An arginine sits on a loop at the edge of our site, offering a positive charge to any binder that comes near. It belongs to our target, a DUF2188 domain-containing protein from Alphaproteobacteria, and the binder is a nanobody.

Here is the target: MTTAIFIVIFARKKWWIDLNGKTKGPFVTMDGAQQEAVALASGFAKDGRRAEVQVAEPGEKRRIVYQSSDIGMLGRAAALTNH

And here is the starting nanobody: QVQLVETGGGLVQPGGSLRLSCTASGFTFSEGVMNWVRQAPGKGLEWLSGISGGGDTIYYADSVKGRFTISRDNAKNTLYLQMNSLQPDDTAVYFCAKTLFPELEEEGDLDEIAYWGQGTQVTVSS

The predicted pose of the binder on its target:
Amino acid sequence: MTTAIFIVIFARKKWWIDLNGKTKGPFVTMDGAQQEAVALASGFAKDGRRAEVQVAEPGEKRRIVYQSSDIGMLGRAAALTNH
Amino acid sequence: QVQLVETGGGLVQPGGSLRLSCTASGFTFSEGVMNWVRQAPGKGLEWLSGISGGGDTIYYADSVKGRFTISRDNAKNTLYLQMNSLQPDDTAVYFCAKTLFPELEEEGDLDEIAYWGQGTQVTVSS
Repeated sequence: MTTAIFIVIFARKKWWIDLNGKTKGPFVTMDGAQQEAVALASGFAKDGRRAEVQVAEPGEKRRIVYQSSDIGMLGRAAALTNH
Repeated sequence: QVQLVETGGGLVQPGGSLRLSCTASGFTFSEGVMNWVRQAPGKGLEWLSGISGGGDTIYYADSVKGRFTISRDNAKNTLYLQMNSLQPDDTAVYFCAKTLFPELEEEGDLDEIAYWGQGTQVTVSS
């Protein structure tokens, strides 16, 4: 089980979301991209997967802005039974 | 999740050679534009080279052209940097990096790098 890491990143004067090398966008604002990334990550967490959103602003250290609960093997089984 | 893990760094004498490897996972490696970037002590990041997903397009920074060779093995999900004629000012942490977009640009743009490895230290000293 791996963590789904969504990267909100500024490139070509727009904002983008990247998950596992697949890019979604463009978004005009960072907040718009971030809200969509958090919505996607929350959907992963609802399905019992670990998910995280990072924001990569130019010239800044990357920061985590959303992080689901860590679900171990036992927690994974419990999350699956909630479907 | 995307993971990039560099290996092959170490101590080498001036004029020597070293081959770095980067093992990639968590994405379709053959579709990813890959790069090498370095950071010398007390310096900023320097883009060195980029290679297209298929390996058919390659660009180098002038500082390493003719001495460094980027390559990839898509069957092994591995990116390589062959470094020859190493000098003390090549001392740096070397990073494997994946570009956000699938198109390789002639000049690397560090802001377009979506994923970074943790780096491997290369030290060139007598």

Numbering runs sequentially along each chain, with no antibody scheme. All structures and binding effects are computed, and only experiments could confirm them.

That arginine is Arg12, and it starts out paired with glutamates 103, 105 and 112 of the nanobody's CDR3 loop. The nanobody's Leu100, Phe101 and Tyr115 lie against the target's strands. We compare each candidate with the reference, the best design so far.

We begin with valine 33 to alanine and alanine 114 to serine, and predicted affinity rises. Position 33, in CDR1, has no lasting contact either way. Ser114 keeps a backbone hydrogen bond to target Arg62 and adds a hydrogen bond to target Asp18, a natural partner for a hydroxyl. Asp18 also gains a salt bridge with binder Lys98, while losing a hydrogen bond from Tyr115. Neither substitution is tested alone, and both enter the reference.

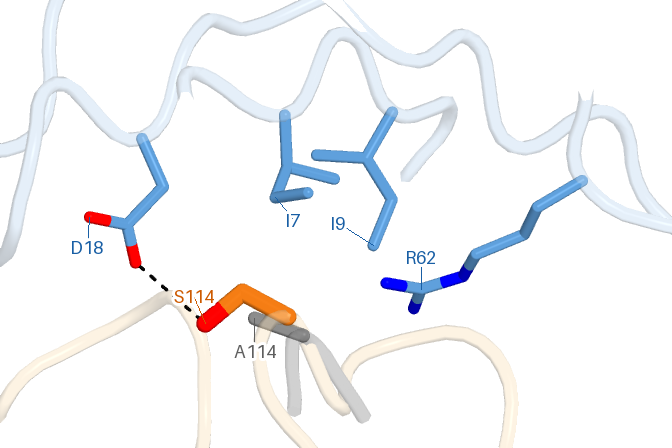
Alanine 114 (old side chain, gray) to serine (new, orange), with target Ile7, Ile9, Asp18 and Arg62 in blue. The close-ups each come from a single predicted structure, whose polar contacts are dashed; the text goes by what most predictions agree on, which may be fewer bonds.

With glutamate 112 to serine, predicted affinity falls sharply. The glutamate rests against target Ala11 and pairs with Arg12. Serine is shorter and uncharged, so it probably does neither job, though this candidate cannot be placed reliably on the target.

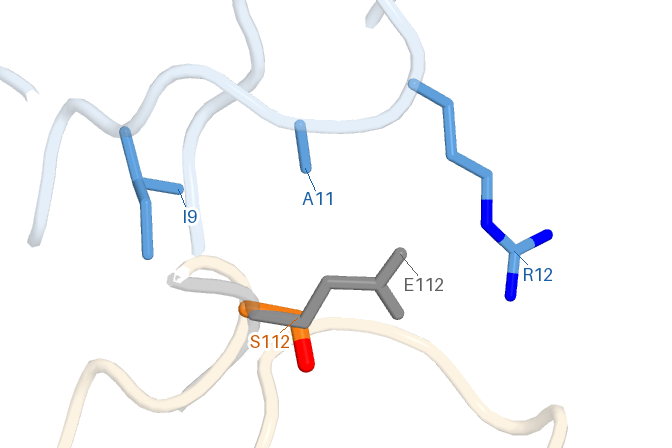
Glutamate 112 to serine, laid onto the earlier design's pose, beside target Ile9, Ala11 and Arg12.

Changing glutamate 105 to aspartate raises predicted affinity. Both acids form a salt bridge with target Arg12, so the contacts don't explain the gain, although a shorter side chain may have less freedom to lose. Asp105 is carried forward.

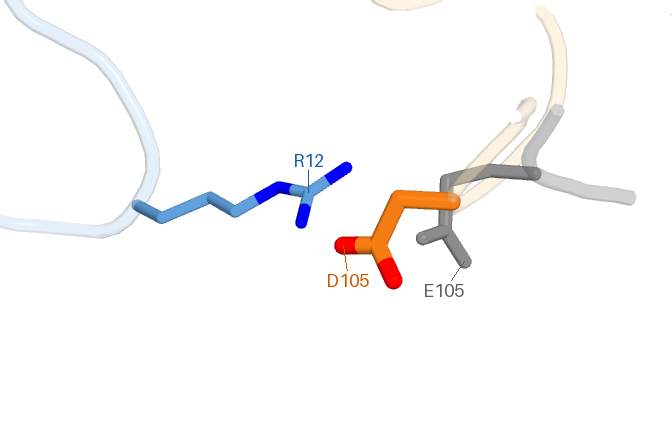
Glutamate 105 to aspartate, with target Arg12.

Now take glycine 26 to serine, leucine 100 to histidine and aspartate 105 to glutamine. Predicted affinity falls steeply, and no dependable structure emerges. In the reference, Gly26 only grazes target Asn20, but Leu100 nestles among target Ile9, Trp16, Asp18 and Thr23. Polar histidine may suit that partly greasy patch poorly, and glutamine removes a charge facing Arg12.

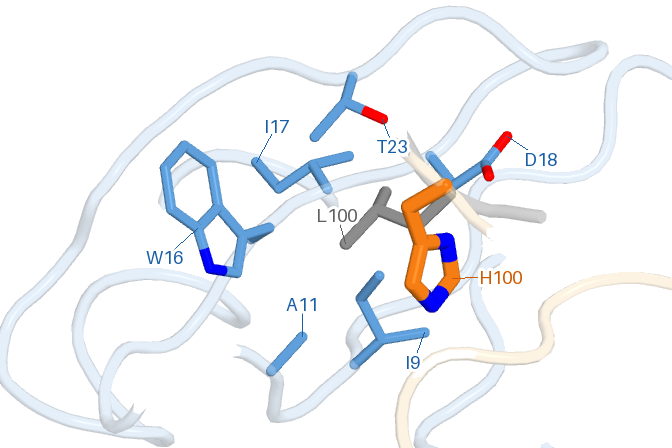
Leucine 100 to histidine, among target Ile9, Trp16, Asp18 and Thr23.

Leucine 100 to phenylalanine, aspartate 105 to arginine and tyrosine 115 to phenylalanine together bring a large fall in predicted affinity. The binding geometry is uncertain, and each substitution is a suspect. Phe100 may crowd the leucine's patch, Arg105 may repel target Arg12, and Phe115 lacks the hydroxyl of a tyrosine that hydrogen bonds to the target backbone at Ile5, Asp18 and Asn20.

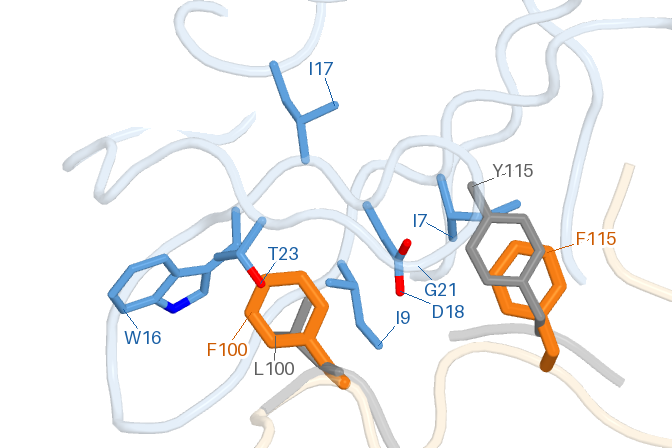
Leucine 100 and tyrosine 115, each to phenylalanine, with target Ile7, Ile9, Trp16 and Asp18.

For aspartate 56 to serine, proline 102 to serine and isoleucine 113 to leucine, predicted affinity rises. Positions 56 and 102 make no persistent contact, and 113 holds target Arg62 through its backbone with either side chain. Binder Tyr115 now also leans on target Asn20, but we cannot say which substitution helps. All three join the reference.

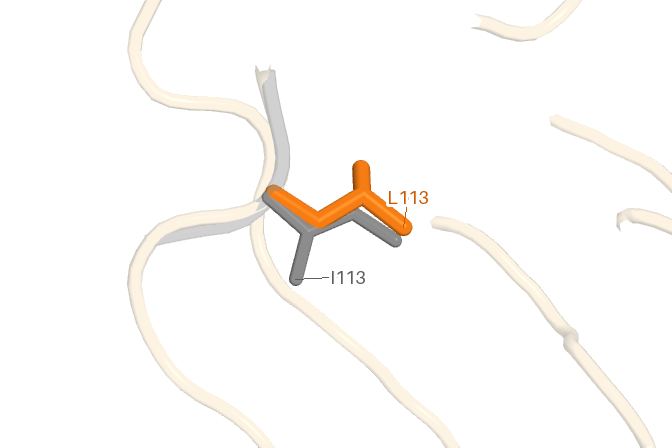
Isoleucine 113 to leucine, with no target residue near enough to draw.

Glutamate 103 to histidine makes predicted affinity fall. By now the glutamate only brushes target Arg12, whereas histidine makes a backbone hydrogen bond to it. However, binder Lys98 loses touch with target Gly21, and giving up a negative charge near the arginine may outweigh the new bond.

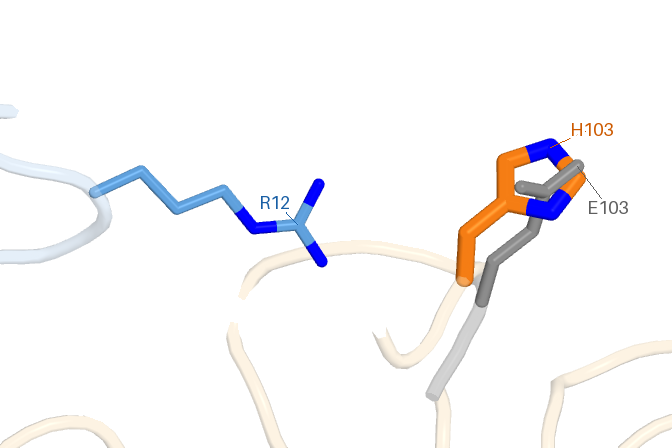
Glutamate 103 to histidine, beside target Arg12.

Combine glutamate 103 to histidine with glutamate 107 to proline and glutamate 112 to glycine, and predicted affinity falls a long way. There is no trustworthy complex to inspect. Glu107 has no regular partner to lose, but the loop sheds considerable negative charge, including the side chain at 112 that meets target Ala11 and Arg12.

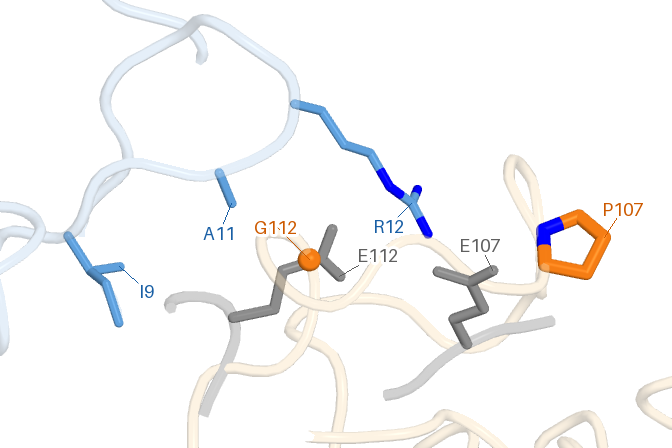
Glutamate 112 to glycine and glutamate 107 to proline, with target Ile9, Ala11 and Arg12.

The next candidate carries serine 52 to glycine, isoleucine 58 to threonine and glutamate 103 to histidine, and its predicted affinity falls. The two CDR2 positions stay out of the interface. His103 lies against target Arg12 and hydrogen bonds to it, while Tyr115 stops packing against target Asn20. A new contact, then, need not mean a better design.

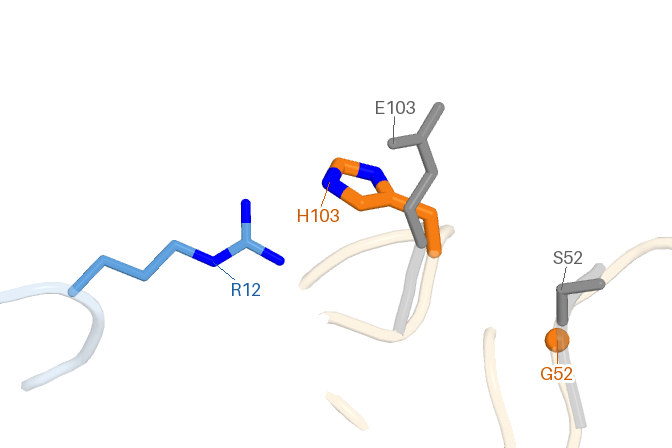
Glutamate 103 to histidine and serine 52 to glycine, with target Arg12.

Pairing glutamate 107 to proline with glutamate 112 to glycine lowers predicted affinity. Position 107 remains unengaged. Gly112 gives up target Ala11 and Arg12 and merely skims Ile9 and Phe10. Binder Lys98, Phe101 and Tyr115 also lose some packing, which suggests the loop sits less snugly.

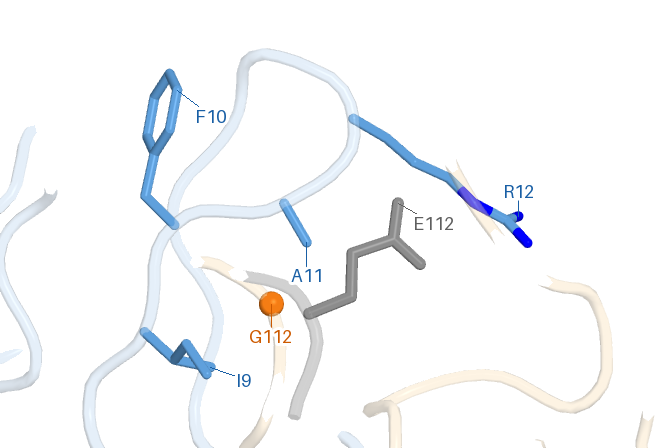
Glutamate 112 to glycine, with target Ile9, Phe10, Ala11 and Arg12.

When we change glycine 26 to proline and tyrosine 115 to histidine, predicted affinity falls heavily. His115 still rests on target Ile7 and Asp18, but the hydrogen bonds to the target backbone vanish, perhaps because the smaller ring cannot reach. Proline may contribute too: position 26 loses its light touch on target Asn20, and binder Gln1 no longer packs against target Thr2.

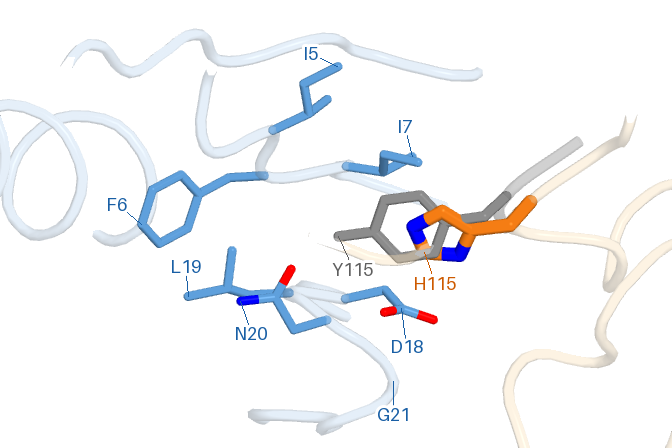
Tyrosine 115 to histidine, among target Ile5, Ile7, Asp18 and Asn20.

Serine 52 to glycine plus glutamate 112 to glycine gives a steep fall in predicted affinity. Gly112 again trades a salt bridge for glancing contacts, and Lys98 leaves target Gly21. Position 52 has no stable contact before or after, so any part it plays is presumably indirect.

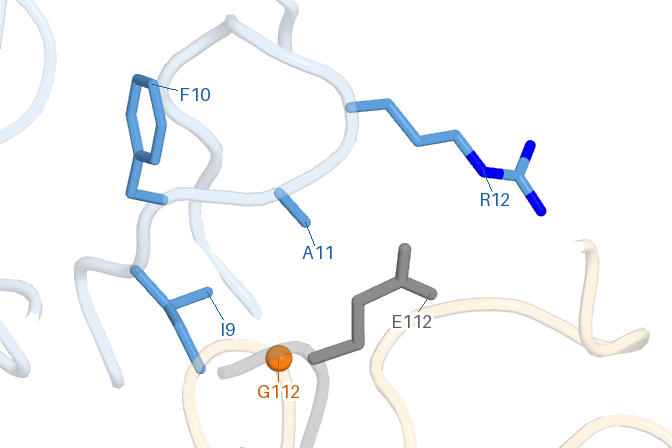
Glutamate 112 to glycine, facing target Ile9 through Arg12.

With glutamate 103 to histidine and leucine 110 to isoleucine, predicted affinity falls sharply. Position 103 still only grazes target Arg12, position 110 stays unengaged, and Tyr115 loses its packing against target Asn20. Those modest changes don't account for so large a fall.

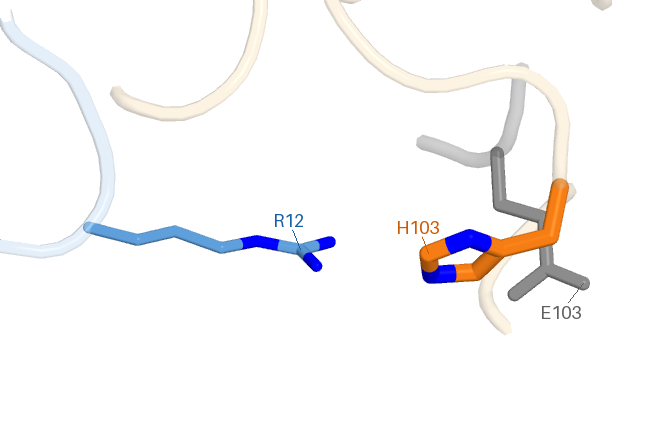
Glutamate 103 to histidine, near target Arg12.

Phenylalanine 27 to isoleucine and tyrosine 115 to proline send predicted affinity far down, leaving no credible binding arrangement. Phe27, in CDR1, only skirts target Asn20 and Gly21. Proline at 115 removes both ring and hydroxyl from a closely fitted position and constrains the backbone, a plausible cause that this pair cannot isolate.

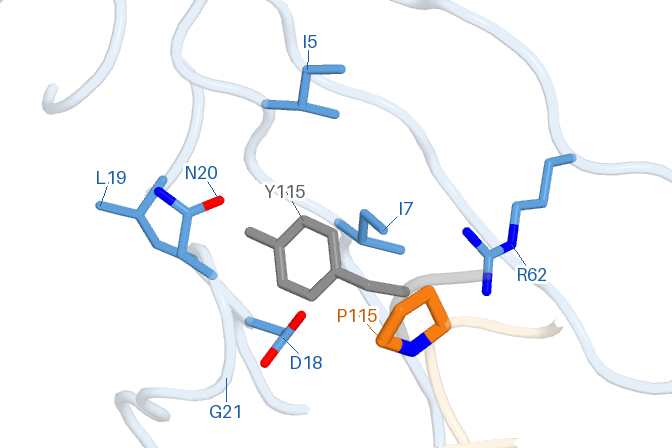
Tyrosine 115 to proline, with target Ile5, Ile7, Asp18, Asn20 and Arg62.

Here is glutamate 112 to glycine alone, and predicted affinity falls. The salt bridge to target Arg12 goes, neither position 112 nor Phe101 packs against target Ala11 any longer, and Lys98 parts from target Gly21. This glutamate seems to help position its neighbours.

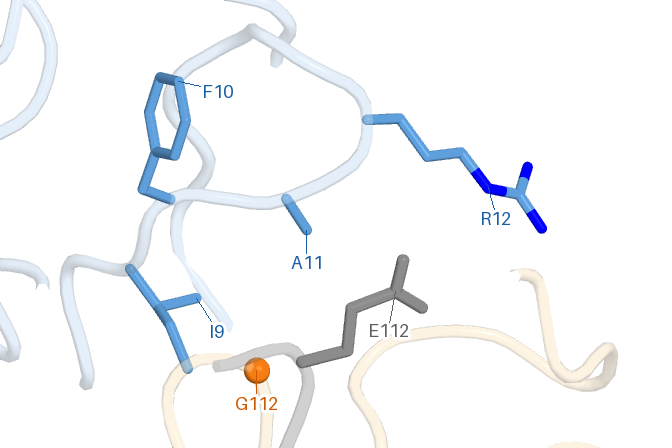
Glutamate 112 to glycine, alongside target Ile9, Phe10, Ala11 and Arg12.

Glutamate 107 to proline alone leaves predicted affinity about level, so the reference stands. Position 107 stays clear of the target, yet Glu112 loses its salt bridge and Phe101 leaves target Ala11, while Asp105 settles against target Arg12. Apparently that bridge is not the whole value of Glu112.

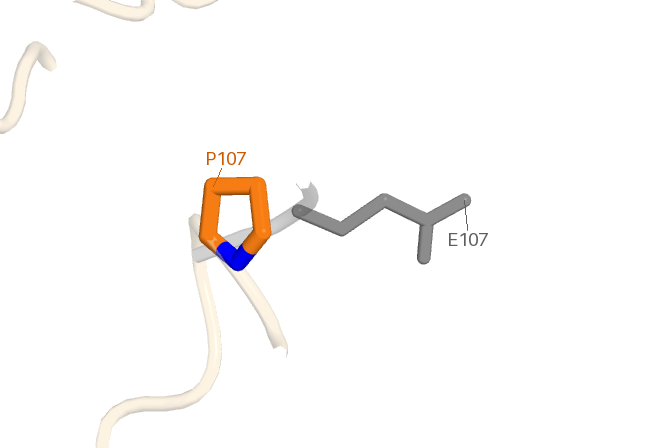
Glutamate 107 to proline, with no target residue within drawing range.

For glycine 32 to serine, leucine 104 to proline and glutamate 112 to glycine, predicted affinity hardly moves. Gly112 again makes only faint contacts and Ser32 has no steady partner, but Pro104 brushes target Arg12 and binder Val2 gains a backbone hydrogen bond to target Asn20. One or both companion substitutions appear to offset the loss at 112. We keep the reference.

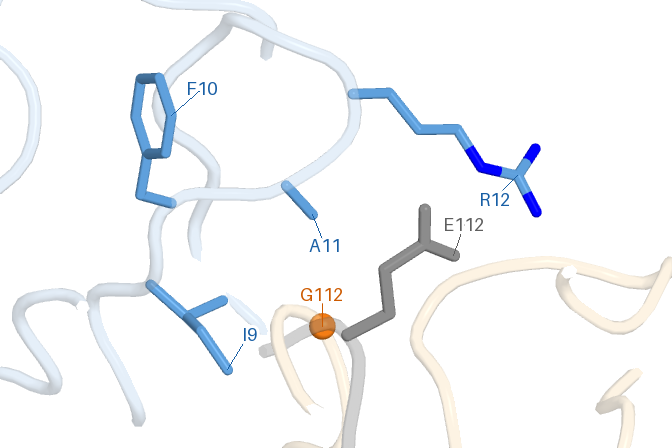
Glutamate 112 to glycine, shown with target Ile9 through Arg12.

Isoleucine 58 to threonine leaves predicted affinity essentially unchanged. Neither side chain engages the target from this CDR2 position, and the substitution is not kept.

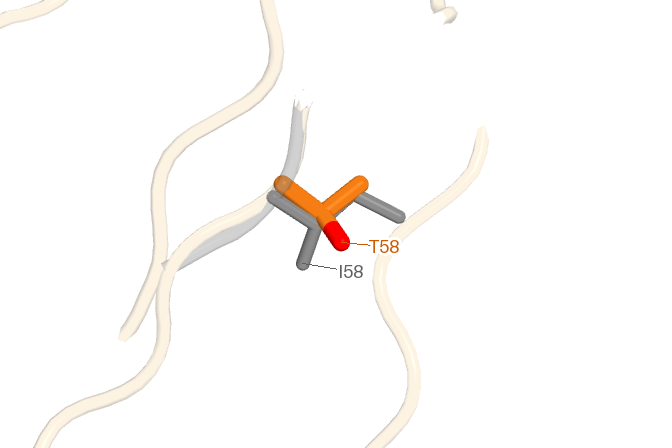
Isoleucine 58 to threonine, with no target residue close enough to show.

With phenylalanine 27 to tyrosine, phenylalanine 101 to serine and aspartate 111 to asparagine, predicted affinity falls greatly, and the complex is too uncertain to read. In the reference, Phe101 covers target Ala11, Arg12 and Trp16, which a small polar serine is unlikely to manage. Asp111 rests on target Pro58 and Phe27 lies at the rim, so those substitutions may matter too.

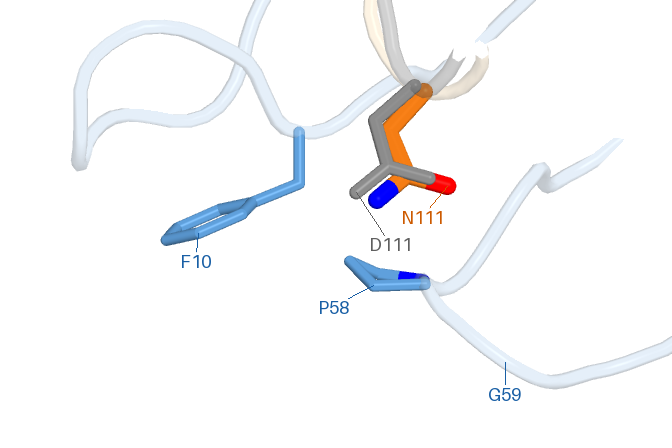
Aspartate 111 to asparagine, laid onto the earlier design's pose, near target Phe10, Pro58 and Gly59.

The best design overall carries Ala33, Ser56, Ser102, Asp105, Leu113 and Ser114. Its predicted affinity is far above the start's, with moderate confidence in the modelled interface.

Its sequence is: QVQLVETGGGLVQPGGSLRLSCTASGFTFSEGAMNWVRQAPGKGLEWLSGISGGGSTIYYADSVKGRFTISRDNAKNTLYLQMNSLQPDDTAVYFCAKTLFSELDEEGDLDELSYWGQGTQVTVSS

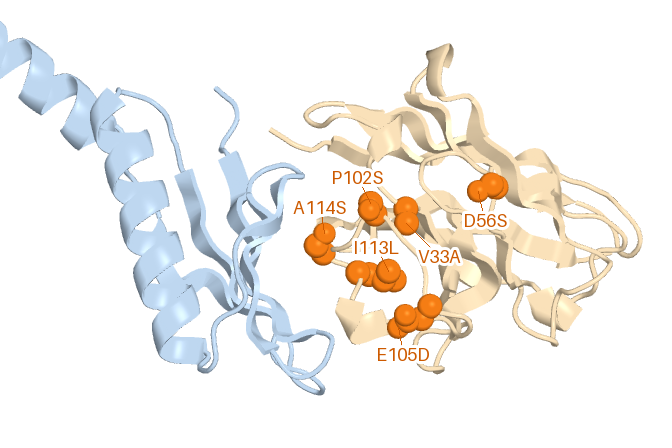
The whole final complex, target pale blue and binder pale orange, with side chains that differ from the start as orange spheres.

So what does this target want? The predictions favor a CDR3 that lays hydrophobic Leu100 and Phe101 around target Trp16, and a tyrosine at 115 that both packs and hydrogen bonds to the target backbone. They favor designs in which Lys98 and Ser114 meet target Asp18, while the backbone at 113 and 114 holds target Arg62. Around target Arg12 they prefer acids: aspartate at 105 and glutamate at 103 and 112. They disfavor histidine at 103 and, unless other substitutions compensate, a small neutral residue at 112. They also argue against replacing Leu100, Phe101 or Tyr115, though that evidence comes only from combined substitutions.